# Edits to a Minibinder against a Dinitrogenase Iron-Molybdenum Cofactor Biosynthesis Protein

The target was the dinitrogenase iron-molybdenum cofactor biosynthesis protein from Eubacteriales, possibly one domain of it.

Target sequence: MKIAIPSEGKELGSPVCRFFGRTSFFIIADTDTLEFQVLDNDASAAQGGAGVKAAQTVADSGVQAVVTFHCGENAAEVLEGADIKLYKAVAGTIAELIEKYKNGVLQELTEIHPGYHDHG

Starting minibinder, the first parent: SEDLEKLREVARELEALERELARALREGRPASEETLARAESALDRFRKLKRKKAALAGDEEFQKMLKYARKLVVEVLILEYKIEEQEAARRRQ

Predicted complex (target, then binder):
């Protein structure tokens, strides 16, 4: 099964990024094999729609879940509309978050950000 | 029910918004401030009704309409960001 995690870098040892829509990278990981892709996210062009654009890009990659600290209401509608589950990240590396996801210890992301500051 | 009728009204507005935004995108035009304000209002109304999903779990018509309205919300949101990208690209020219 594939999951997406916003990442500060291009490696599984990279820290999880606190921003969904404005992250520089998404790590798309197969949780069984630990094979992964890096998706560049063009955050430099981001305006009010950065979260929605990022959500569409992630949905198109074929993931079943996203692990993130935050997600704006509009981005969440796009992800949930594609049947993608949202999980709350904790501080750590991408590798650590993949393991926590696999072990079922991550909580669902229930705190959806209002539309004032959609940082994604 | 009253909630179902409100949701149907929101869905009709979302359908109109989707058509207006799709047309603007095809024609290379920005969305008007009025259209964007209507979209924001429709999304707010949708979210208020969505909060009643659990309370109305036994109302099959409400649940079907909620699923349909969410699909329209997603379409509207995607069209808005594509229009914004088109605007940004035009400003770089």
């Amino acid at each position: 099964m594939k999951i997406a995690i916003p990442s500060e870098g291009k490696e599984l040892g990279s820290p999880v990024c606190r921003f969904f829509g404005r992250t520089s990278f998404f790590i798309i990981a197969d949780t069984d094999t630990l094979e992964f892709q890096v998706l560049d996210n063009d955050a430099s062009a981001a305006q009010g729609g950065a979260g929605v654009k990022a959500a569409q890009t992630v949905a198109d990659s074929g993931v079943q879940a996203v692990v993130t600290f935050h997600c704006g209401e509009n981005a969440a509608e796009v992800l949930e509309g594609a049947d993608i589950k949202l999980y709350k990240a904790v501080a750590g590396t991408i590798a650590e978050l993949i393991e926590k996801y696999k072990n079922g210890v991550l909580q669902e992301l229930t705190e959806i950000h209002p539309g004032y500051h959609d940082h994604g | 029910s009253e909630d179902l009728e409100k949701l149907r009204e929101v869905a009709r507005e979302l359908e109109a918004l989707e058509r207006e935004l799709a047309r603007a995108l095809r024609e290379g035009r920005p969305a008007s401030e009025e259209t964007l304000a209507r979209a924001e209002s429709a999304l707010d109304r949708f979210r208020k009704l969505k909060r009643k999903k659990a309370a109305l779990a036994g109302d099959e018509e409400f649940q079907k309409m909620l699923k349909y309205a969410r699909k329209l919300v997603v379409e509207v949101l995607i069209l808005e960001y594509k229009i914004e990208e088109q605007e940004a690209a035009r400003r770089r020219q």

Every structure and every verdict on binding below was computed, and no experiment stands behind them.

## Arginine 70 to asparagine

Changing arginine 70 to asparagine, on the binder's third helix, was predicted to impair binding severely, so the parent stayed as it was. Arg70 had formed a salt bridge with the target's Glu77. Asn70 only grazed Glu77 and Gly81, and the binder's Glu85 no longer packed against the target's Lys53. Asparagine is shorter and uncharged, so the lost charge pairing probably contributed.

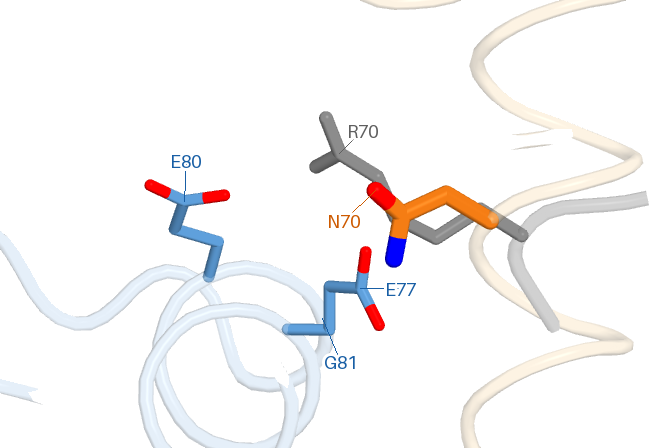
Close-up of arginine 70 to asparagine, with the old side chain in gray, the new one in orange and the target's Glu77, Glu80 and Gly81 in blue. Only one of the repeated predictions is pictured each time, with dashes for its possible hydrogen bonds; the description keeps to bonds found in a majority of the models.

## Phenylalanine 46 to arginine

With phenylalanine 46 on helix 2 changed to arginine, the mutant ranked lower than the parent and was not kept. Phe46 had made only slight contact with the target's Glu77, whereas Arg46 formed a salt bridge with it. On paper that is a gain, so the contacts do not explain the result.

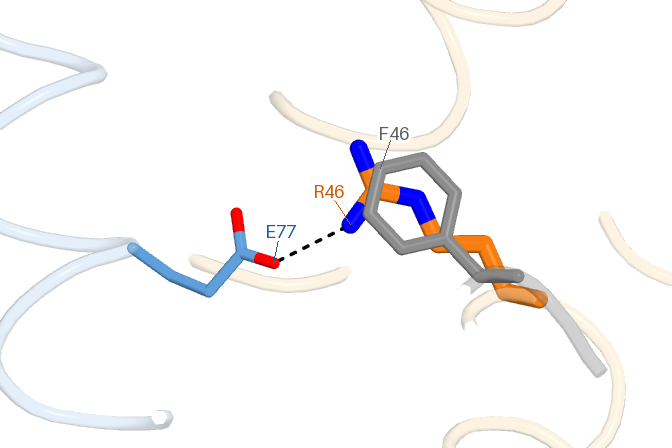
Close-up of phenylalanine 46 to arginine, with the target's Glu77.

## Phenylalanine 46 to tyrosine

The edit of phenylalanine 46 to tyrosine was predicted to boost binding, and this mutant became the new parent. Where Phe46 had hardly met the target's Glu77, Tyr46 both packed against it and hydrogen-bonded to it. The binder's Arg70 lost its salt bridge with the same glutamate. A likely reason for the gain is that tyrosine keeps the aromatic ring and adds a polar group that suits a carboxylate.

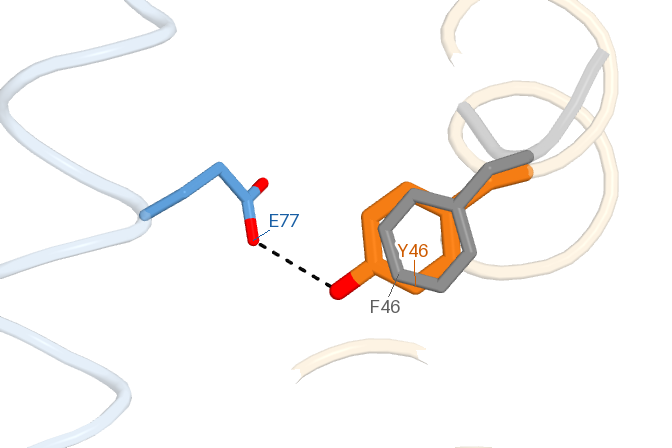
Close-up of phenylalanine 46 to tyrosine, with the target's Glu77.

## Arginine 47 to alanine

Replacing arginine 47, on helix 2, with alanine gave a mutant expected to be a far weaker binder, and the parent was retained. Arg47 had packed against the target's Glu73, formed a salt bridge with it and hydrogen-bonded to Asn74. Ala47 held no lasting contact with the target. Alanine has neither the length nor the charge to replace those interactions, which plausibly accounts for the drop.

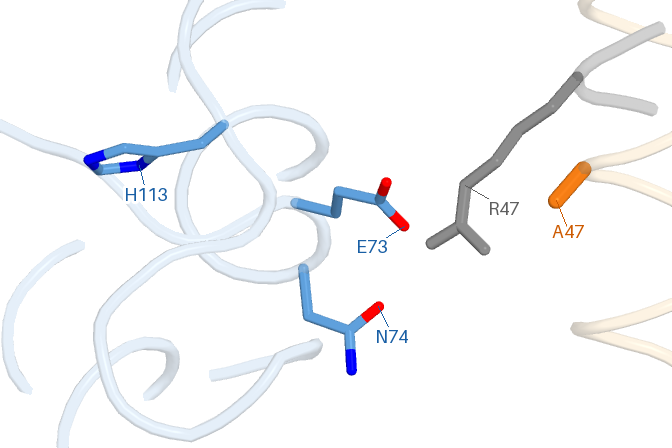
Close-up of arginine 47 to alanine, with the target's Glu73, Asn74 and His113.

## Leucine 66 to alanine

Leucine 66 to alanine, on helix 3, was predicted to be harmless, with no real difference in rank, and the parent was left unchanged. Neither side chain held a stable contact with the target. The position probably lies outside the working interface, which would explain why trimming it mattered so little.

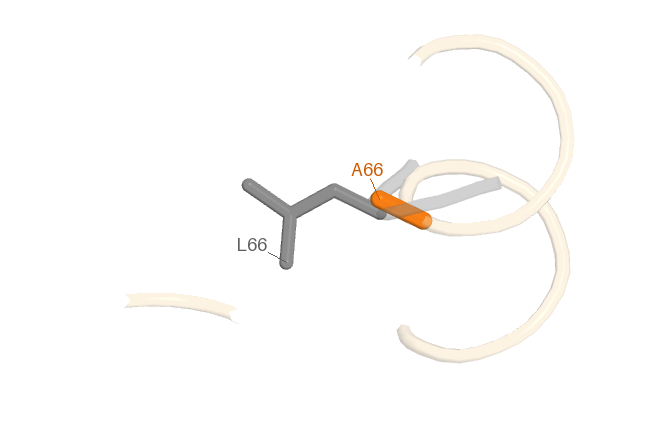
Close-up of leucine 66 to alanine, where no target residue is close enough to be drawn.

## Leucine 43 to isoleucine, tyrosine 46 to phenylalanine and lysine 48 to alanine

These three helix 2 edits, made together, were predicted to diminish binding, and none was carried forward. Ile43 brushed the target's Asn74 much as Leu43 had, and position 48 had no stable contact before or after. The visible change was at position 46, where Phe46 lost the hydrogen bond and packing that Tyr46 had made with Glu77. That loss may explain the result, in line with the earlier gain from tyrosine, though the three edits were not separated here.

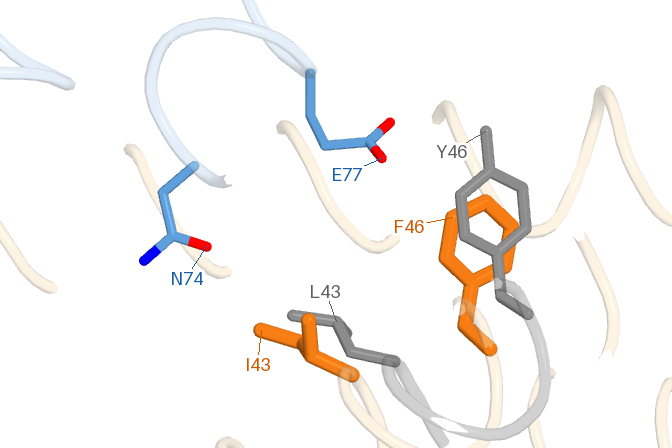
Close-up of tyrosine 46 to phenylalanine and leucine 43 to isoleucine, with the target's Asn74 and Glu77.

## Arginine 47 to tyrosine, tyrosine 81 to glutamine and glutamate 85 to tyrosine

This triple mutant, with one edit on helix 2 and two on helix 3, ranked lower, and the parent stood. Tyr47 still packed against the target's Glu73 and hydrogen-bonded to Asn74, but the salt bridge was gone. Gln81 kept the packing of Tyr81 on Val52 and Lys53. Tyr85 packed on Lys53 without the salt bridge Glu85 had made, while the binder's Arg70 gained packing on Glu77. Two charge pairings were lost together, which may underlie the decline, but their shares cannot be told apart.

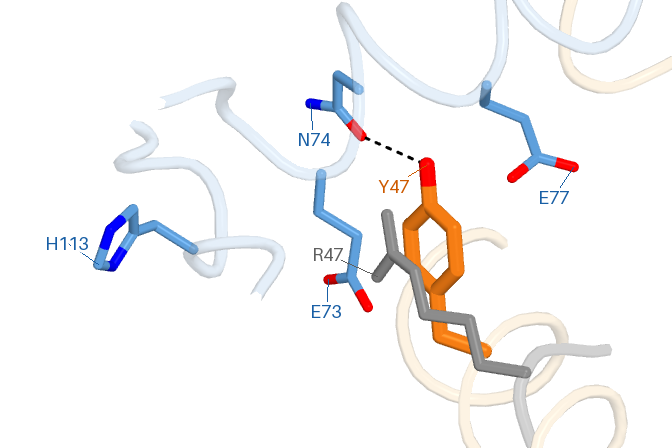
Close-up of arginine 47 to tyrosine, with the target's Glu73, Asn74, Glu77 and His113.

## Tyrosine 46 to leucine, tyrosine 81 to histidine and glutamate 84 to tyrosine

Together, these edits were predicted to be strongly harmful, and the parent was kept. In the parent, Tyr46 bonded to and packed on the target's Glu77, Tyr81 packed on Val52 and Lys53, and Glu84 lightly touched Gly48 and Gly49. The mutant's placement on the target was too uncertain for its new contacts to be read. Leucine cannot hydrogen-bond through its side chain, which may have cost something at position 46, but no single edit can be blamed.

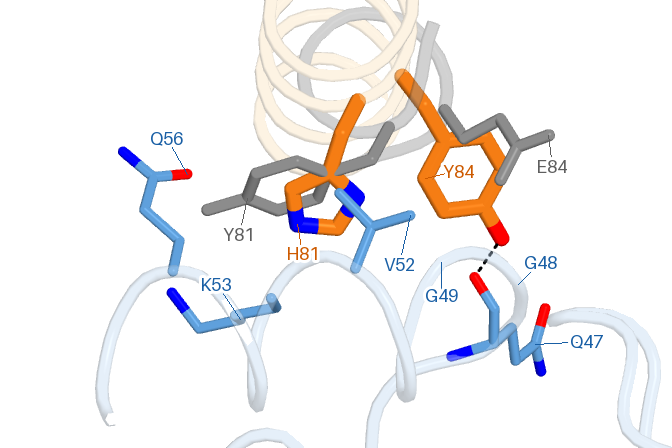
Close-up of tyrosine 81 to histidine and glutamate 84 to tyrosine, with the target's Gln47, Gly48, Gly49, Val52, Lys53 and Gln56.

## Leucine 43 to methionine, tyrosine 81 to phenylalanine and glutamate 84 to alanine

The mutant carrying these three edits was expected to be a much weaker binder and was set aside. The binder shifted on the target. Met43 and Ala84 lost the faint contacts of their predecessors with Asn74 and with Gly48 and Gly49, and Phe81 packed on Lys53 but no longer on Val52. The unedited Glu85 also lost its packing and salt bridge with Lys53. That lost charge pairing may be part of the cause, though which edit moved the binder remains unknown.

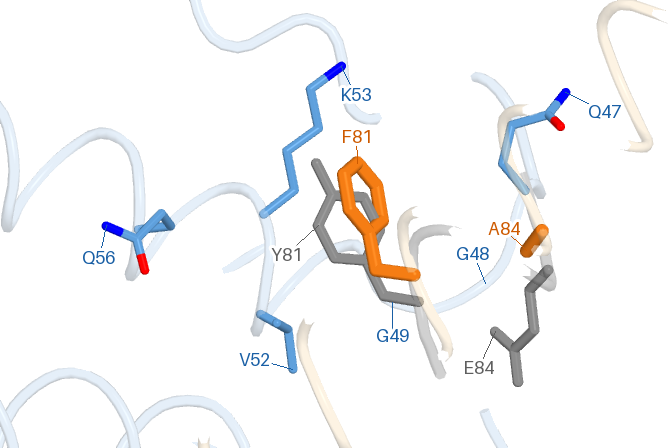
Close-up of tyrosine 81 to phenylalanine and glutamate 84 to alanine, with the target's Gln47, Gly48, Gly49, Val52, Lys53 and Gln56.

## Tyrosine 46 to aspartate

Tyrosine 46 to aspartate was predicted to impair binding heavily, and the parent did not change. The hydrogen bond and packing of Tyr46 on the target's Glu77 gave way to a negative charge beside another negative charge. The binder's Arg47 gained a salt bridge with Glu77 and its Leu77 packed there, but neither rescued the mutant. Repulsion between the two acids is the probable reason.

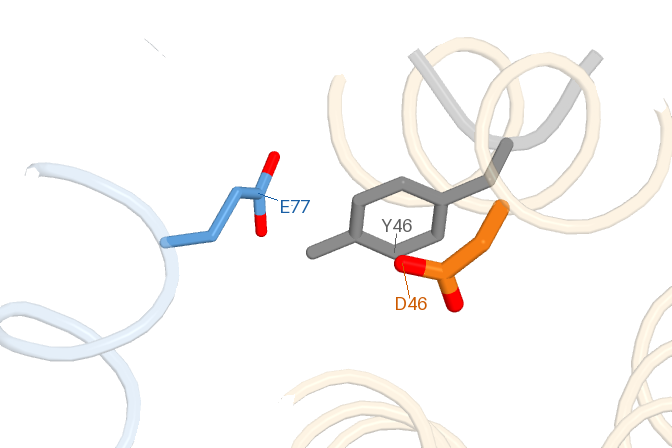
Close-up of tyrosine 46 to aspartate, with the target's Glu77.

## Leucine 77 to histidine

With leucine 77 on helix 3 changed to histidine, the mutant ranked higher and became the parent. The binder's His77 kept the packing of Leu77 on the target's Val52 and Asn74, and added packing on Val78 and a hydrogen bond to the target's Glu77. Elsewhere, Arg47 gained a salt bridge with Glu77, and Arg70 gained one with Asp83 and a hydrogen bond to the backbone of Glu80. Tyr46 lost its contacts with Glu77. Histidine's mix of ring and polar character probably suits a site that offers both nonpolar and acidic neighbors.

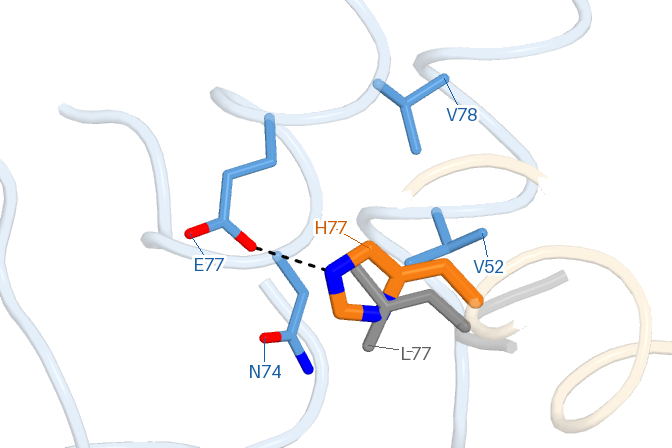
Close-up of leucine 77 to histidine, with the target's Val52, Asn74, Glu77 and Val78.

## Tyrosine 81 to methionine

Tyrosine 81 to methionine, on helix 3, left the predicted binding about level, and the parent was not replaced. Both side chains packed on the target's Val52 and Lys53. Methionine is long and nonpolar, so it could plausibly cover the same surface without an aromatic ring.

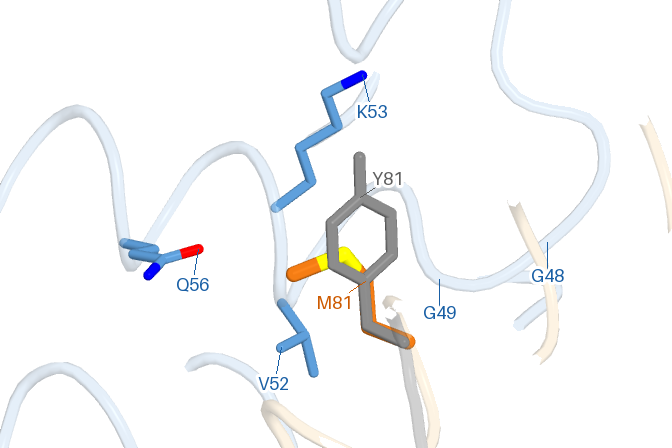
Close-up of tyrosine 81 to methionine, with the target's Gly48, Gly49, Val52, Lys53 and Gln56.

## Arginine 47 to valine, tyrosine 81 to lysine and glutamate 84 to glycine

This combination was predicted to diminish binding greatly, and the parent was retained. Arg47 had by now gained salt bridges with both Glu73 and Glu77 of the target, besides its packing on Glu73 and hydrogen bond to Asn74. The mutant's pose was too unsure to show what replaced them. Valine carries no charge, so losing those pairings is a likely factor, but the other two edits may have contributed.

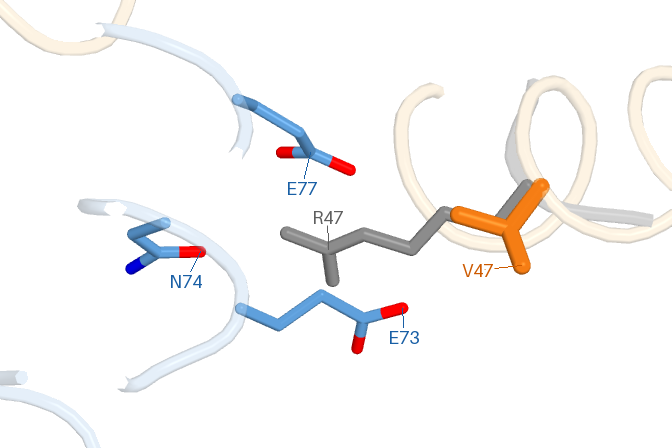
Close-up of arginine 47 to valine, with the variant laid onto the earlier design's pose and the target's Glu73, Asn74 and Glu77 drawn.

## Glutamate 80 to isoleucine

Changing the binder's own glutamate 80, on helix 3, to isoleucine was predicted to be harmless, giving roughly equal rank, and the parent stayed in place. Neither residue held a steady contact with the target. Nearby, Arg47 gained packing on the target's Glu77 while Arg70 lost packing on the target's Glu80, small shifts that may have offset each other.

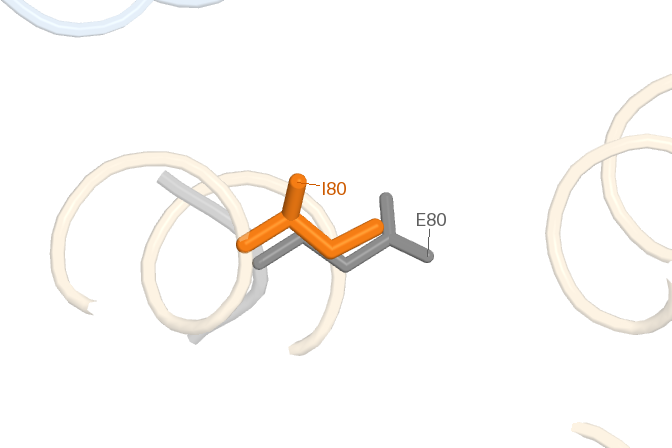
Close-up of the binder's glutamate 80 to isoleucine, where no target residue is close enough to be drawn.

## Arginine 70 to valine

Arginine 70 to valine made little difference to the predicted binding, and the edit was not adopted. Arg70 had packed on the target's Glu80 and Gly81, hydrogen-bonded to the backbone of Glu80 and formed a salt bridge with Asp83. Val70 kept only light contact with Glu80 and Gly81. The contacts do not explain why so much could be lost at so little cost, especially as asparagine here had been strongly unfavorable in the starting design.

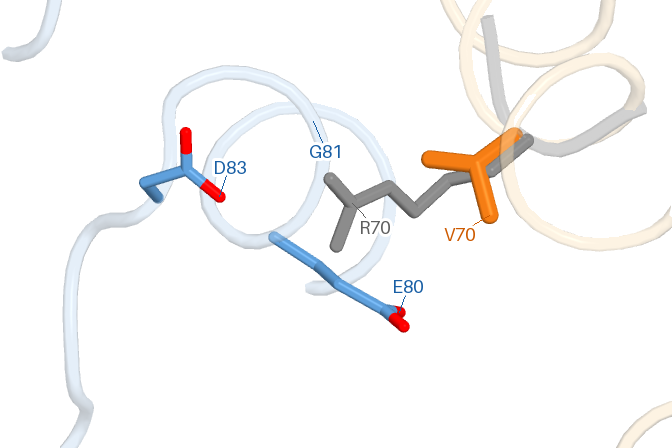
Close-up of arginine 70 to valine, with the target's Glu80, Gly81 and Asp83.

## Aspartate 44 to glutamine

The mutant with aspartate 44 on helix 2 changed to glutamine ranked level with the parent, which was kept. Neither side chain made a stable contact with the target, so removing this negative charge probably had little to act on.

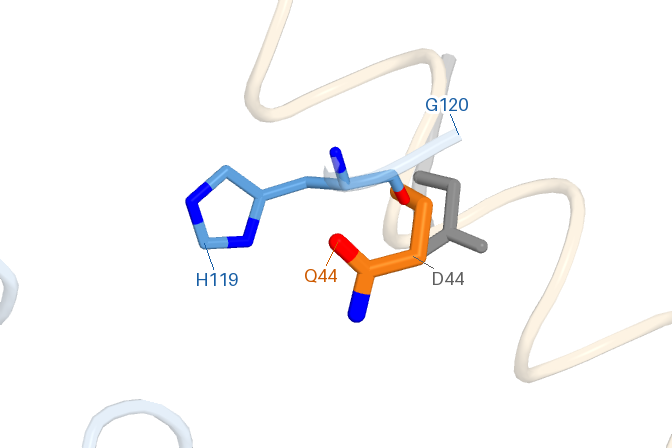
Close-up of aspartate 44 to glutamine, with the target's His119 and Gly120.

## Arginine 70 to serine, valine 73 to threonine and isoleucine 78 to serine

These three helix 3 edits together were expected to make a far weaker binder, and the parent remained. Besides the Arg70 contacts already described, the parent had Val73 packed on the target's Glu77 and Ile78 on Gln56. No trustworthy placement emerged for the mutant. All three new side chains are small and polar, so lost nonpolar packing is a reasonable suspicion, but the edits were not isolated.

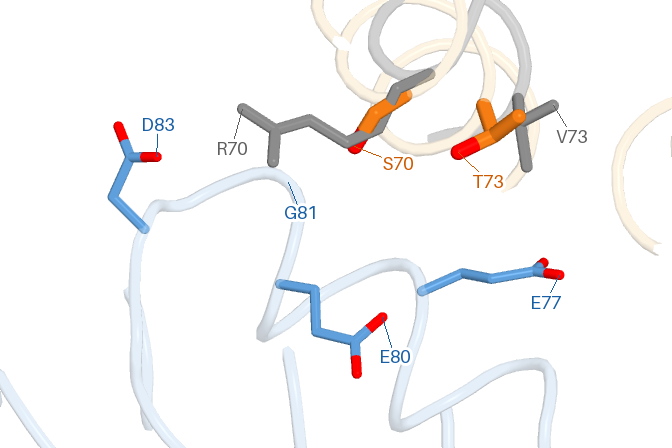
Close-up of arginine 70 to serine and valine 73 to threonine, with the target's Glu77, Glu80, Gly81 and Asp83.

## Glutamate 84 to glutamine

Glutamate 84 to glutamine, on helix 3, was predicted to be neither helpful nor harmful, and the parent was unchanged. Glu84 had lightly touched the target's Gly48 and Gly49, while Gln84 hydrogen-bonded to the backbone of Gly49. That extra bond brought no visible benefit, and the contacts do not show why.

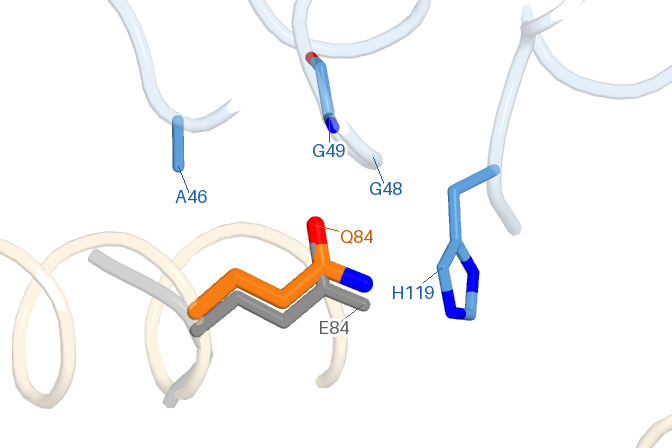
Close-up of glutamate 84 to glutamine, with the target's Ala46, Gly48, Gly49 and His119.

## Aspartate 44 to glutamine, valine 74 to alanine and tyrosine 81 to methionine

Combining these edits was predicted to improve binding, and the mutant replaced the parent. Position 44 still had no stable contact, and Met81 packed on the target's Val52 and Lys53 as Tyr81 had. On helix 3, Val74 had only skimmed Glu77, Val78 and Gly81, whereas Ala74 packed on Val78. The binder's Lys71 gained a salt bridge with Asp83 and a hydrogen bond to the backbone of Gly81, and Ile78 gained packing on Val78, while Arg70 lost its packing on Gly81. The smaller alanine may have allowed a closer fit. The edits at 44 and 81 had each been neutral alone, but valine 74 to alanine was never tried by itself, so the gain belongs to the set.

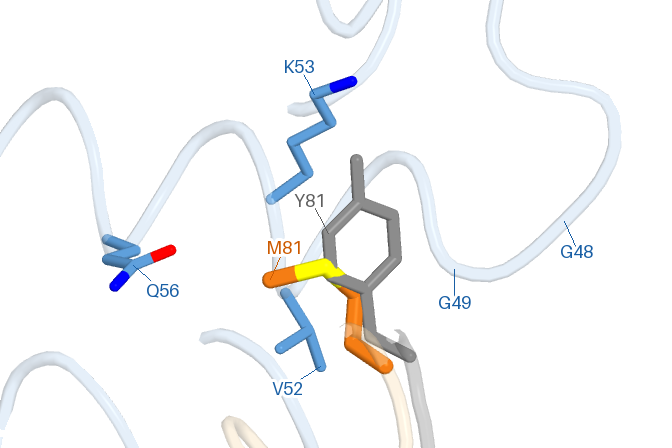
Close-up of tyrosine 81 to methionine, with the target's Gly48, Gly49, Val52, Lys53 and Gln56.

## The best design

The last mutant was the best overall, and was predicted to bind far better than the starting design. It carried tyrosine 46, histidine 77, glutamine 44, alanine 74 and methionine 81.

Best design: SEDLEKLREVARELEALERELARALREGRPASEETLARAESALQRYRKLKRKKAALAGDEEFQKMLKYARKLVAEVHILEMKIEEQEAARRRQ

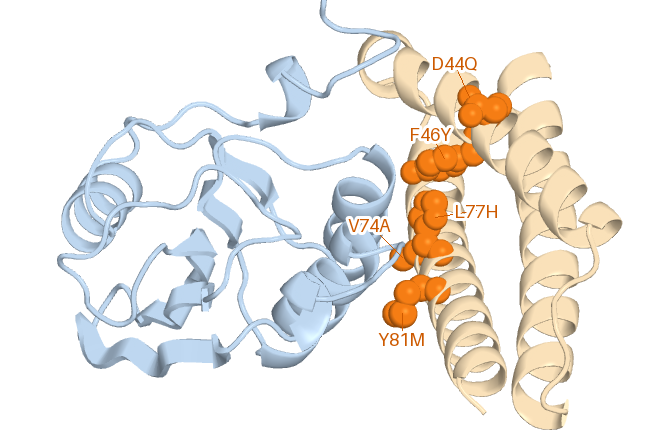
The whole final complex, with the target in pale blue, the binder in pale orange and the side chains that differ from the start as orange spheres.

## What this target wants from a binder

The predictions favored a binder that answers the target's acidic residues, Glu73, Glu77, Glu80 and Asp83, with positive or hydrogen-bonding side chains. Position 47 had the clearest need: arginine reached Glu73, Asn74 and eventually Glu77, alanine was strongly unfavorable, and the groups containing tyrosine or valine there also fell. Position 46 favored tyrosine over phenylalanine and arginine, and aspartate, which set like charges together, should be avoided. Position 77 favored histidine over leucine.

Around Val52 and Lys53, position 81 needed a side chain that could cover the surface, and tyrosine and methionine served equally well. Glu85 paired with Lys53 in the best design, but its value was never tested alone. Small, nonpolar alanine at 74 looked promising only as part of a set. Val73 and Ile78 supplied packing, and replacing both with polar residues alongside an edit at 70 went badly.

Position 70 calls for caution: asparagine was costly in the starting design, yet valine was tolerated once histidine 77 was present. Positions 44, 66 and 80 of the binder tolerated their single edits, as did 84 with glutamine, so they appear to offer freedom rather than binding strength. A new contact was also no guarantee of a better prediction, as arginine 46 and glutamine 84 showed.